# Shaping an antibody Fv against an antibiotic biosynthesis monooxygenase

The target was an antibiotic biosynthesis monooxygenase from the Terrabacteria group, possibly a single domain of the full protein. Its site combined a helical surface with an adjoining strand, mixing nonpolar and charged side chains.

Target sequence: MTTMFVRHKVNDYGQWKRAYDEVASVRKAKGVTAASVHRDAKDPNTIIITHQFQNLDAAMAFANSEDLKSAMMKAGVSGPPEFWFSEDIERTPY

Starting Fv: VH: QVQLQQPGAELVRPGASVKLSCKASGYQANLLVLNWFKQRPDQGLEWIGRIIMIISSTHYNQKFKDKAILTVDRSSSTAYMQLSSLTSEDSAVYYCTRLRYDDGGNKILDYWGQGTSVTVSS VL: DVVMTQTPLSLPVSLGDQASISCRSSQTLLNSNGNTLLHWYLQKPGQSPKLLIYKVSNRESGVPDRFSGSGSGTDFTLKISRVEAEDLGVYFCSQTLQYPYTFGGGTKLEIK

Predicted starting complex, target first:
Amino acid sequence: MTTMFVRHKVNDYGQWKRAYDEVASVRKAKGVTAASVHRDAKDPNTIIITHQFQNLDAAMAFANSEDLKSAMMKAGVSGPPEFWFSEDIERTPY
Amino acid sequence: QVQLQQPGAELVRPGASVKLSCKASGYQANLLVLNWFKQRPDQGLEWIGRIIMIISSTHYNQKFKDKAILTVDRSSSTAYMQLSSLTSEDSAVYYCTRLRYDDGGNKILDYWGQGTSVTVSS
Amino acid sequence: DVVMTQTPLSLPVSLGDQASISCRSSQTLLNSNGNTLLHWYLQKPGQSPKLLIYKVSNRESGVPDRFSGSGSGTDFTLKISRVEAEDLGVYFCSQTLQYPYTFGGGTKLEIK
Repeated sequence: MTTMFVRHKVNDYGQWKRAYDEVASVRKAKGVTAASVHRDAKDPNTIIITHQFQNLDAAMAFANSEDLKSAMMKAGVSGPPEFWFSEDIERTPY
Repeated sequence: QVQLQQPGAELVRPGASVKLSCKASGYQANLLVLNWFKQRPDQGLEWIGRIIMIISSTHYNQKFKDKAILTVDRSSSTAYMQLSSLTSEDSAVYYCTRLRYDDGGNKILDYWGQGTSVTVSS
Repeated sequence: DVVMTQTPLSLPVSLGDQASISCRSSQTLLNSNGNTLLHWYLQKPGQSPKLLIYKVSNRESGVPDRFSGSGSGTDFTLKISRVEAEDLGVYFCSQTLQYPYTFGGGTKLEIK
């Protein structure tokens, strides 16, 4: 399993969140198996997102898609996104 | 618009090494997956390997694993291929090319750099 | 390795002719998602390869509609309905189903 982390700024959280929620089926169709959304504690218009994928190829395909680029622009992403790609090792519920 | 800039020519001596550059520019250039190919005159294209630029993850054609090393300088969005122990068999044009993913995640080599002509001469 | 075999090696034509180029793969190029990962390129003298057709029959943006691709399984064809001077060069088929990615040996389209 691969987790992609994305950090980017948005113009307005409400606008971004509505646009993000509207394309949930597209994320699923492009191989996202789980997602989380976080607001930076210092700057609440900086958003940190995680998307899980079955493998690195699926994550790279998603990150490089024109659909994602278009969706970010429409949602009001206001700066270059930053990306991290990781191998999932463990998840521990307490 | 993604662009891949390669130097036009390199002249090198047998036994030396050469480091070929491929400078990516455009939106999110460090997210690119770049592939390298060798083309000798009157021969087909041979795949050398690929690099996922943002994490420097490589995969090599077994034929080239002892010949080529792929690296990235992310600060300049520049990929490199180092060729070692050069012989006349290494004289070729070397291309870097972008891997595009379509809506189904299918891989397509859609944009090619101009290529670097390497001449190994005694 | 997936071997890609092109015929003919040289295809002399007159301008305005129809041209047809064949590519055979040593195994199916169909992936688990139902996509066939066979592509066509044109390399003009002194230039890098340019993508013409991807996934058998899809024209890349900016490619004239006189180019068409077809085929299934292991047998594929590129057709040019009316050859123009700008179409001359070497045509390659390729596959991206599996590593190593491989190309056919090329077909040179040239004037009679």

All structures and binding effects here were computed, not measured, and may be mistaken. Numbering runs sequentially along each chain. Binder residues carry the label VH, and unlabelled residues belong to the target.

The starting contacts came from VH rather than VL. In CDR-H1, VH Tyr27 lay against Lys69, while VH Leu31 met Ala63, Phe83 and Phe85 and made a backbone hydrogen bond to Asn64. In CDR-H2, VH Ile52, Ile54 and Ile55 together covered Leu56, Met60 and Phe85. In CDR-H3, VH Tyr101 rested on Met60 and Ala61, VH Asp103 formed a salt bridge with Lys30, and VH Lys107 formed one with Asp57.

Each variant was built on and compared with the incumbent, the best design up to that point.

## VH Ile54Leu/Tyr101Met/Asp103Asn

VH Ile54Leu/Tyr101Met/Asp103Asn came out far behind in the prediction. It could not be placed reliably on the target. The substitutions reshaped the side chain against Phe85, removed the ring over Met60 and Ala61, and neutralized the partner of Lys30, so the blame could not be assigned.

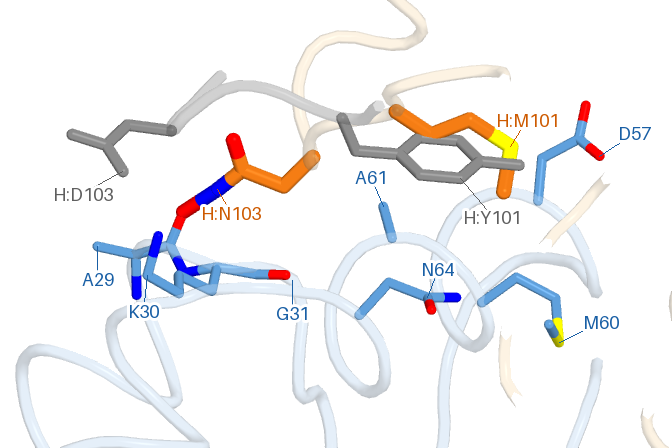
VH Tyr101Met and Asp103Asn near Lys30, Met60 and Ala61, with old side chains gray, new ones orange and target residues blue. Dashes in these pictures mark polar contacts in a single prediction; the discussion ignores those that don't recur across predictions.

## VH Leu31Thr

VH Leu31Thr was a much poorer predicted binder, and its position on the target became uncertain. Leucine had reached Ala63, Phe83 and Phe85. Threonine is shorter and partly polar, so it probably could not fill that greasy pocket.

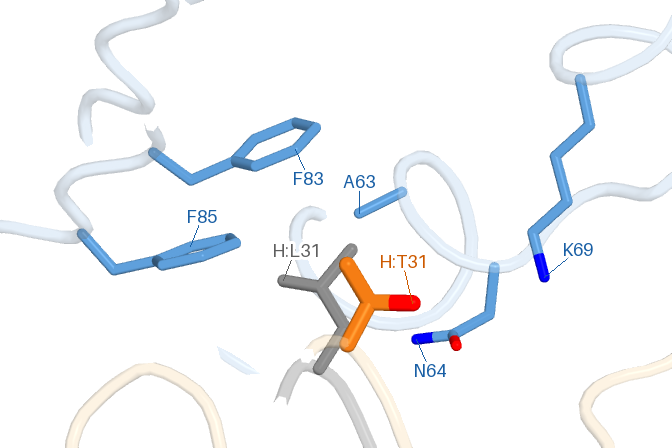
VH Leu31Thr beside Ala63, Asn64, Phe83 and Phe85.

## VH Tyr27Phe/Leu31Ala/Ile55Pro

The prediction put VH Tyr27Phe/Leu31Ala/Ile55Pro far behind, with no dependable binding mode. Shrinking VH Leu31 was a plausible cause, given the threonine result. However, the ring beside Lys69 also lost its hydroxyl, and proline may have distorted the loop facing Leu56 and Phe85.

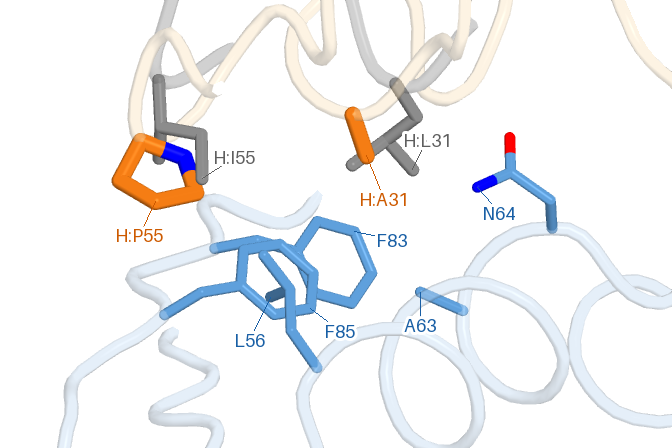
VH Leu31Ala and Ile55Pro with Leu56, Ala63, Phe83 and Phe85.

## VH Gly105Ala

VH Gly105Ala came out ahead in the prediction and became the incumbent. Glycine had grazed Ala61, and alanine brushed both Asp57 and Ala61, while the salt bridge from VH Asp103 to Lys30 disappeared. These contacts hardly explained the gain. Alanine allows fewer backbone conformations than glycine and may have steadied CDR-H3.

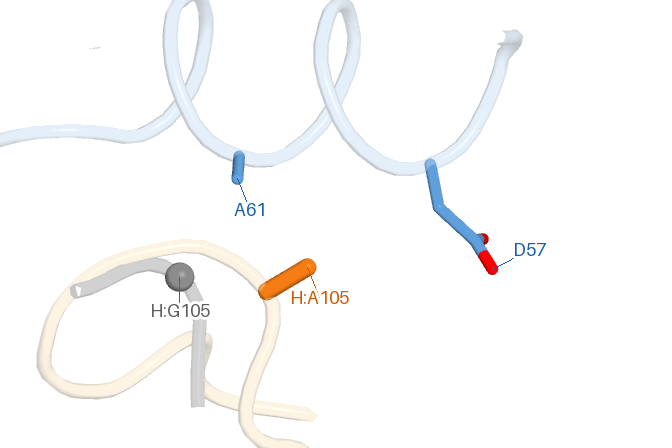
VH Gly105Ala next to Asp57 and Ala61.

## VH Ile52Trp/Ile54Trp/Tyr101Leu

A far poorer predicted binder resulted from VH Ile52Trp/Ile54Trp/Tyr101Leu, which found no trustworthy placement. Bulky indoles may have crowded Met60 and Phe85 where compact isoleucines had fitted. The simultaneous loss of the ring over Met60 and Ala61 could also have been responsible.

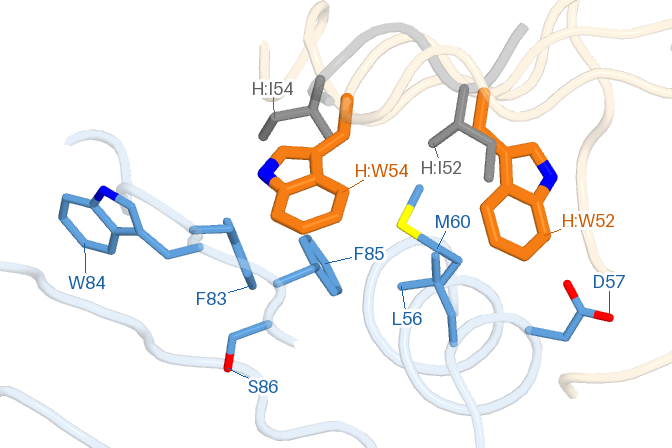
VH Ile52Trp and Ile54Trp near Leu56, Met60 and Phe85.

## VH Tyr101Trp

VH Tyr101Trp finished about level in the prediction and was not kept. Tryptophan preserved the contacts with Met60 and Ala61 and extended to Asn64. There was evidently room for a larger ring, although the extra contact brought no clear benefit.

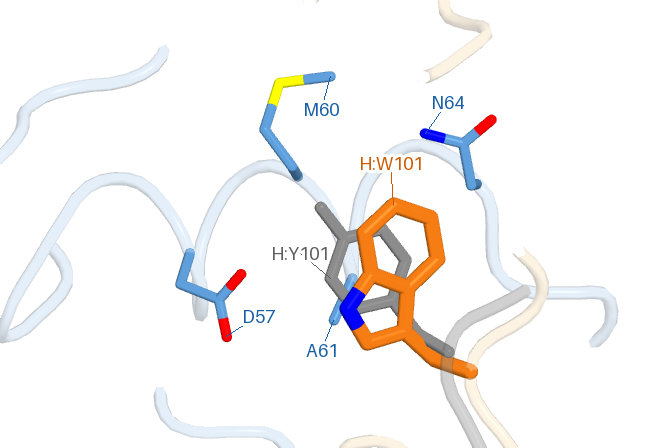
VH Tyr101Trp with Met60, Ala61 and Asn64.

## VH Tyr101Arg

With VH Tyr101Arg, the design fell far behind in the prediction, and the modelled complex became unreliable. Arginine is long, but flexible and charged. It was probably a poor replacement for a broad ring over the nonpolar Met60 and Ala61, even with the acidic Asp57 nearby.

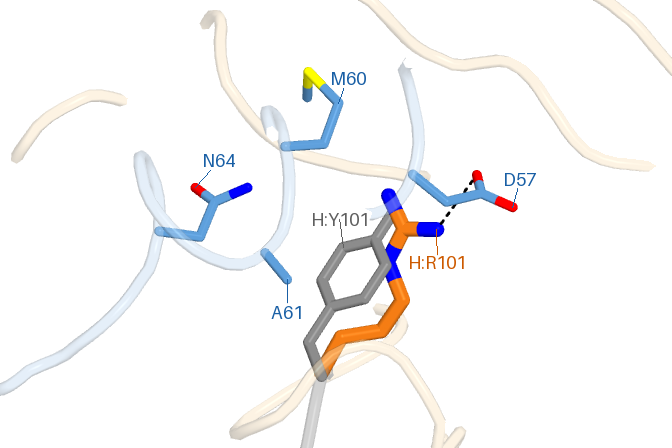
VH Tyr101Arg among Asp57, Met60, Ala61 and Asn64.

## VH Leu31Asn/Tyr101Lys/Gly104Glu

VH Leu31Asn/Tyr101Lys/Gly104Glu was also a much poorer predicted binder, with no convincing fit to the target. It put polar or charged groups at two hydrophobic contacts and added an acid where glycine had skimmed Ala61. The loss agreed with the single substitutions at VH positions 31 and 101, without isolating a cause.

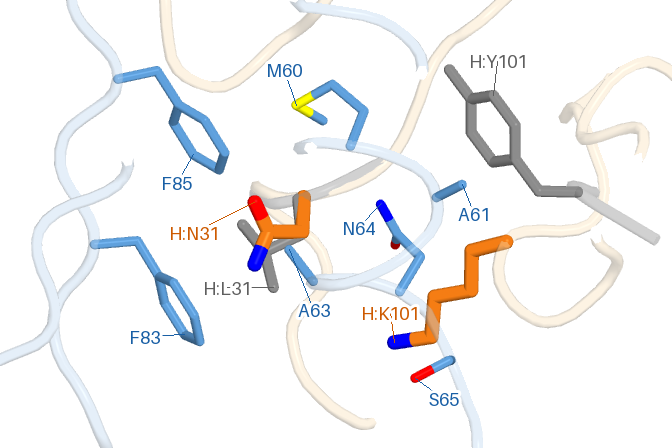
VH Leu31Asn and Tyr101Lys near Met60, Ala61, Phe83 and Phe85, with the variant laid onto the earlier design's pose.

## VH Tyr101Phe

VH Tyr101Phe came out behind in the prediction. Phenylalanine still covered Met60 and Ala61, so the contacts offered no explanation. Since tyrosine and tryptophan both did better, the position may have favored a ring with more reach or a polar group.

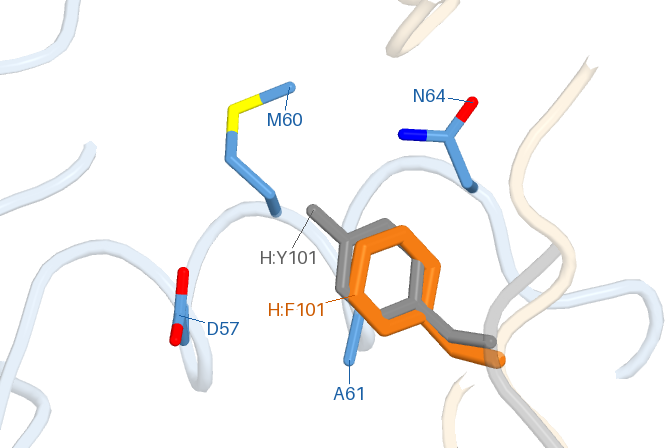
VH Tyr101Phe against Met60 and Ala61.

## VH Lys107Arg

VH Lys107Arg made a poorer predicted binder. The salt bridge to Asp57 dwindled to a glancing contact. Arginine kept the positive charge, but its longer side chain and flat tip apparently did not meet the carboxylate as well.

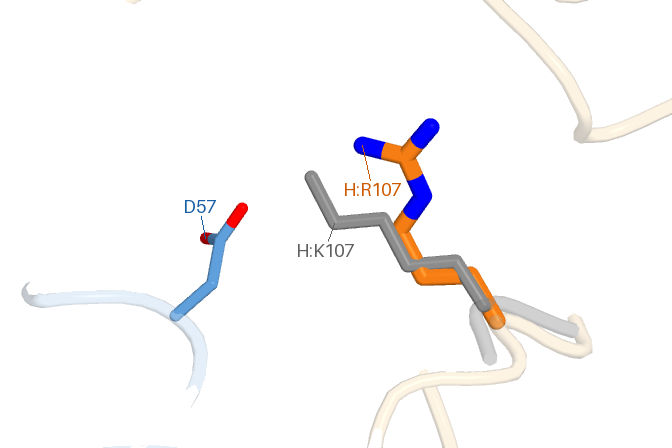
VH Lys107Arg and Asp57.

## VH Lys107Asn

The prediction likewise placed VH Lys107Asn behind. Short, neutral asparagine lost the salt bridge to Asp57 and kept no lasting contact with the target. Together, the two substitutions suggested that both the charge and the shape of lysine mattered.

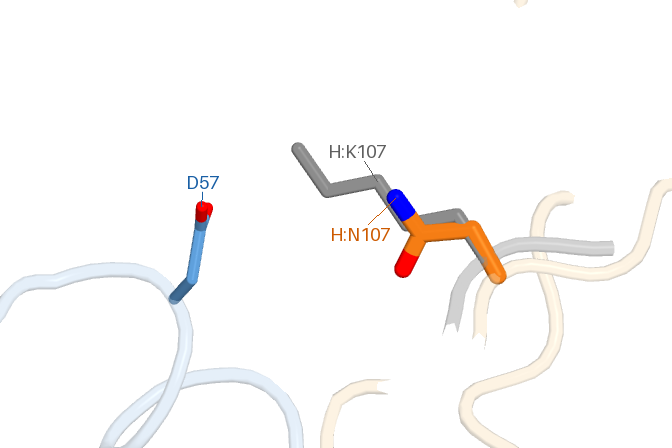
VH Lys107Asn and Asp57.

## VH Gln28Leu/Tyr101Trp/Ala105Val

VH Gln28Leu/Tyr101Trp/Ala105Val was a better predicted binder, and all three substitutions passed into the new incumbent. Glutamine had only skimmed Pro80, Pro81 and Phe83, whereas leucine settled against Pro81 and Phe83, a natural match for those nonpolar rings. Tryptophan covered Met60, Ala61 and Asn64 and now also hydrogen bonded to Asp57. Valine gave up alanine's faint contacts.

Tryptophan alone had made little difference, so the gain probably involved one of the other substitutions or their combination.

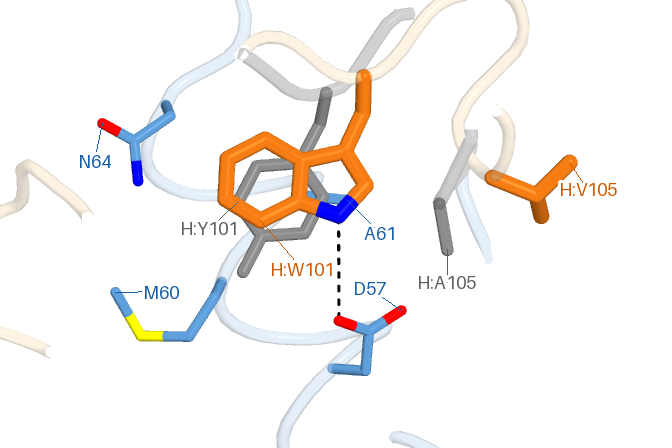
VH Tyr101Trp and Ala105Val with Asp57, Met60, Ala61 and Asn64.

## VH Leu31Tyr

VH Leu31Tyr came out behind in the prediction. Tyrosine retained the backbone hydrogen bond to Asn64, still touched Phe83 and Phe85, and added a hydrogen bond to the backbone of Phe83. However, it lost Ala63, and VH Ile55 lost Phe85. The larger ring seemed to disturb the surrounding fit by more than the new bond repaid.

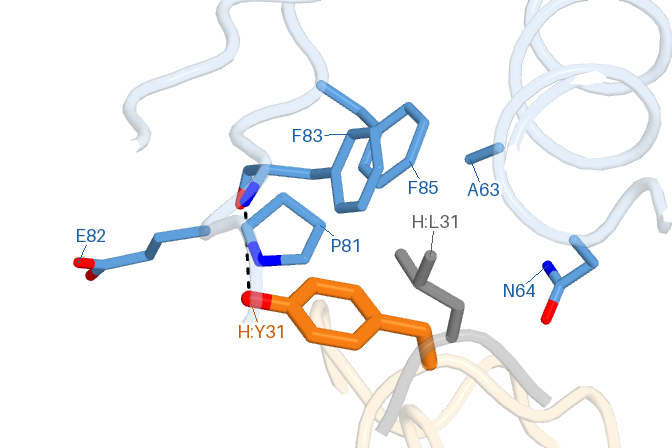
VH Leu31Tyr beside Ala63, Asn64, Phe83 and Phe85.

## VH Tyr27Asn/Leu28Phe/Ile54Pro

VH Tyr27Asn/Leu28Phe/Ile54Pro dropped far behind in the prediction. Asparagine abandoned tyrosine's contacts with Lys69 and Met72. Phenylalanine picked up both while keeping Pro81 and Phe83, and proline still touched Met60 and Phe85. Similar coverage was therefore not enough. Losing the tyrosine or constraining CDR-H2 may have hurt, but the effects were not separated.

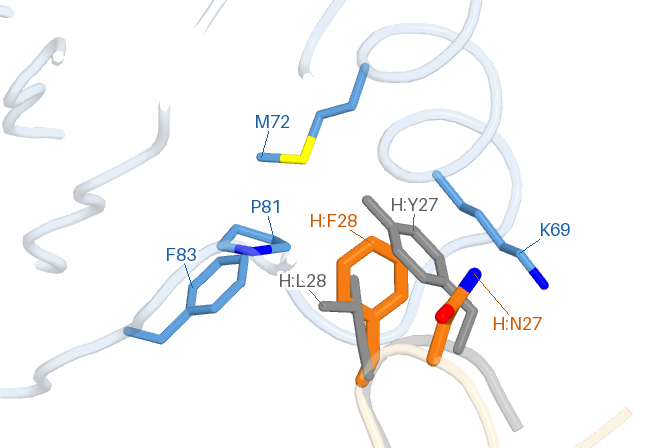
VH Tyr27Asn and Leu28Phe with Lys69, Met72, Pro81 and Phe83.

## VH Trp101Asn

VH Trp101Asn was a far poorer predicted binder. Asparagine reached only Ala61, giving up Met60, Asn64 and the hydrogen bond to Asp57. A new contact between VH Leu28 and Lys69 did not compensate. A polar group without a broad ring was apparently insufficient here.

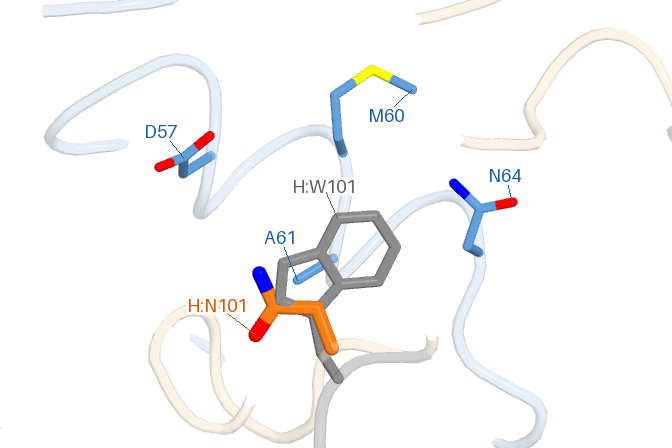
VH Trp101Asn among Asp57, Met60, Ala61 and Asn64.

## VH Leu28Val/Leu32Tyr/Gly104Asp

In the prediction, VH Leu28Val/Leu32Tyr/Gly104Asp ended up behind. Valine still met Pro81 and Phe83, tyrosine brushed Asn64 as leucine had, and aspartate lost glycine's faint touch on Ala61. Such small differences did not account for the loss, though replacing glycine may have strained CDR-H3.

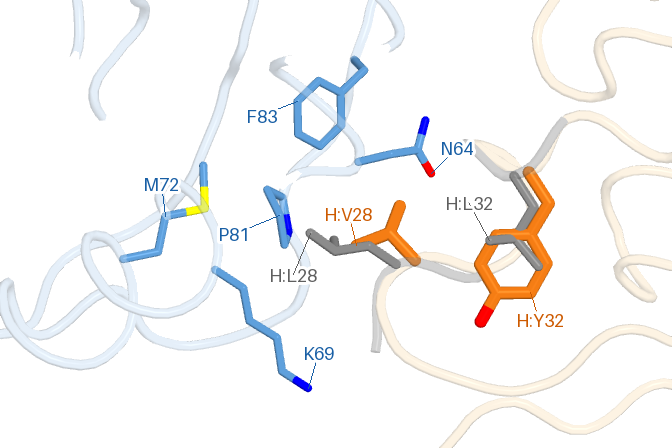
VH Leu28Val and Leu32Tyr near Asn64, Pro81 and Phe83.

## VH Leu32Ala

VH Leu32Ala left predicted binding about unchanged, and the incumbent stayed. Either side chain only grazed Asn64, while VH Leu28 gained a contact with Lys69. Unlike its neighbor VH Leu31, this leucine seemed to contribute little.

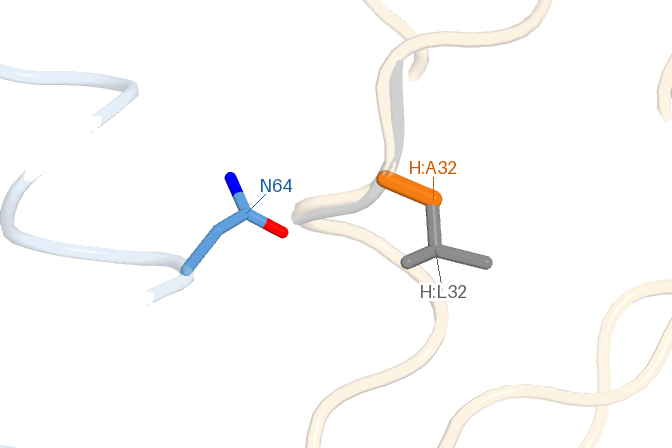
VH Leu32Ala next to Asn64.

## VH Asn30Phe

VH Asn30Phe came out ahead in the prediction and was kept. Asparagine had made no persistent target contact, whereas phenylalanine lay against Phe83. The gain probably came from burying more nonpolar surface at a previously unused position.

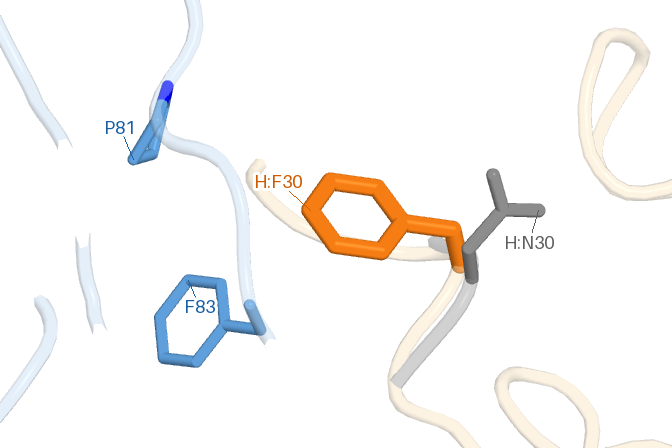
VH Asn30Phe with Pro81 and Phe83.

## The resulting design

The best design overall carried VH Gln28Leu/Asn30Phe/Tyr101Trp/Gly105Val. It was a far better predicted binder than the starting Fv, and its interface was modelled with confidence.

Final Fv: VH: QVQLQQPGAELVRPGASVKLSCKASGYLAFLLVLNWFKQRPDQGLEWIGRIIMIISSTHYNQKFKDKAILTVDRSSSTAYMQLSSLTSEDSAVYYCTRLRWDDGVNKILDYWGQGTSVTVSS VL: DVVMTQTPLSLPVSLGDQASISCRSSQTLLNSNGNTLLHWYLQKPGQSPKLLIYKVSNRESGVPDRFSGSGSGTDFTLKISRVEAEDLGVYFCSQTLQYPYTFGGGTKLEIK

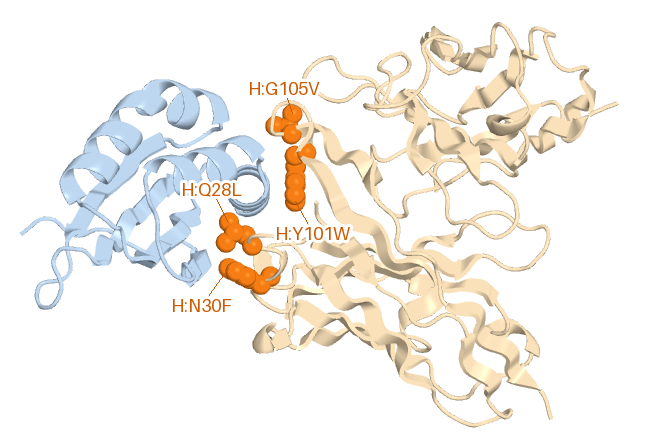
The whole final complex, with the target pale blue, the binder pale orange and side chains that differ from the start as orange spheres.

## What the predictions favored at this site

Around Pro81, Phe83 and Phe85, the predictions favored closely fitted hydrophobic side chains. Leucine suited VH position 31, where both smaller, polar threonine and larger tyrosine did worse. Phenylalanine at VH position 30 added contact with Phe83. VH Leu28 ended against Pro81 and Lys69, although it was never tested alone.

Over Met60 and Ala61, the predictions favored a large aromatic with a polar group at VH position 101, either tyrosine or tryptophan. Asp57 was best served by lysine at VH position 107. Alanine did better than glycine at VH position 105, and valine there was part of a further gain, perhaps through loop shape.

VH Tyr27 lay against Lys69 and Met73, and VH Ile52, Ile54 and Ile55 covered Met60 and Phe85. These were changed only in combinations, all of which did much worse, so keeping them was the cautious choice.

The predictions argued against polar or charged replacements for the hydrophobic anchors, against assuming that arginine can stand in for lysine, and against gaining a hydrogen bond at the expense of a snug nonpolar fit.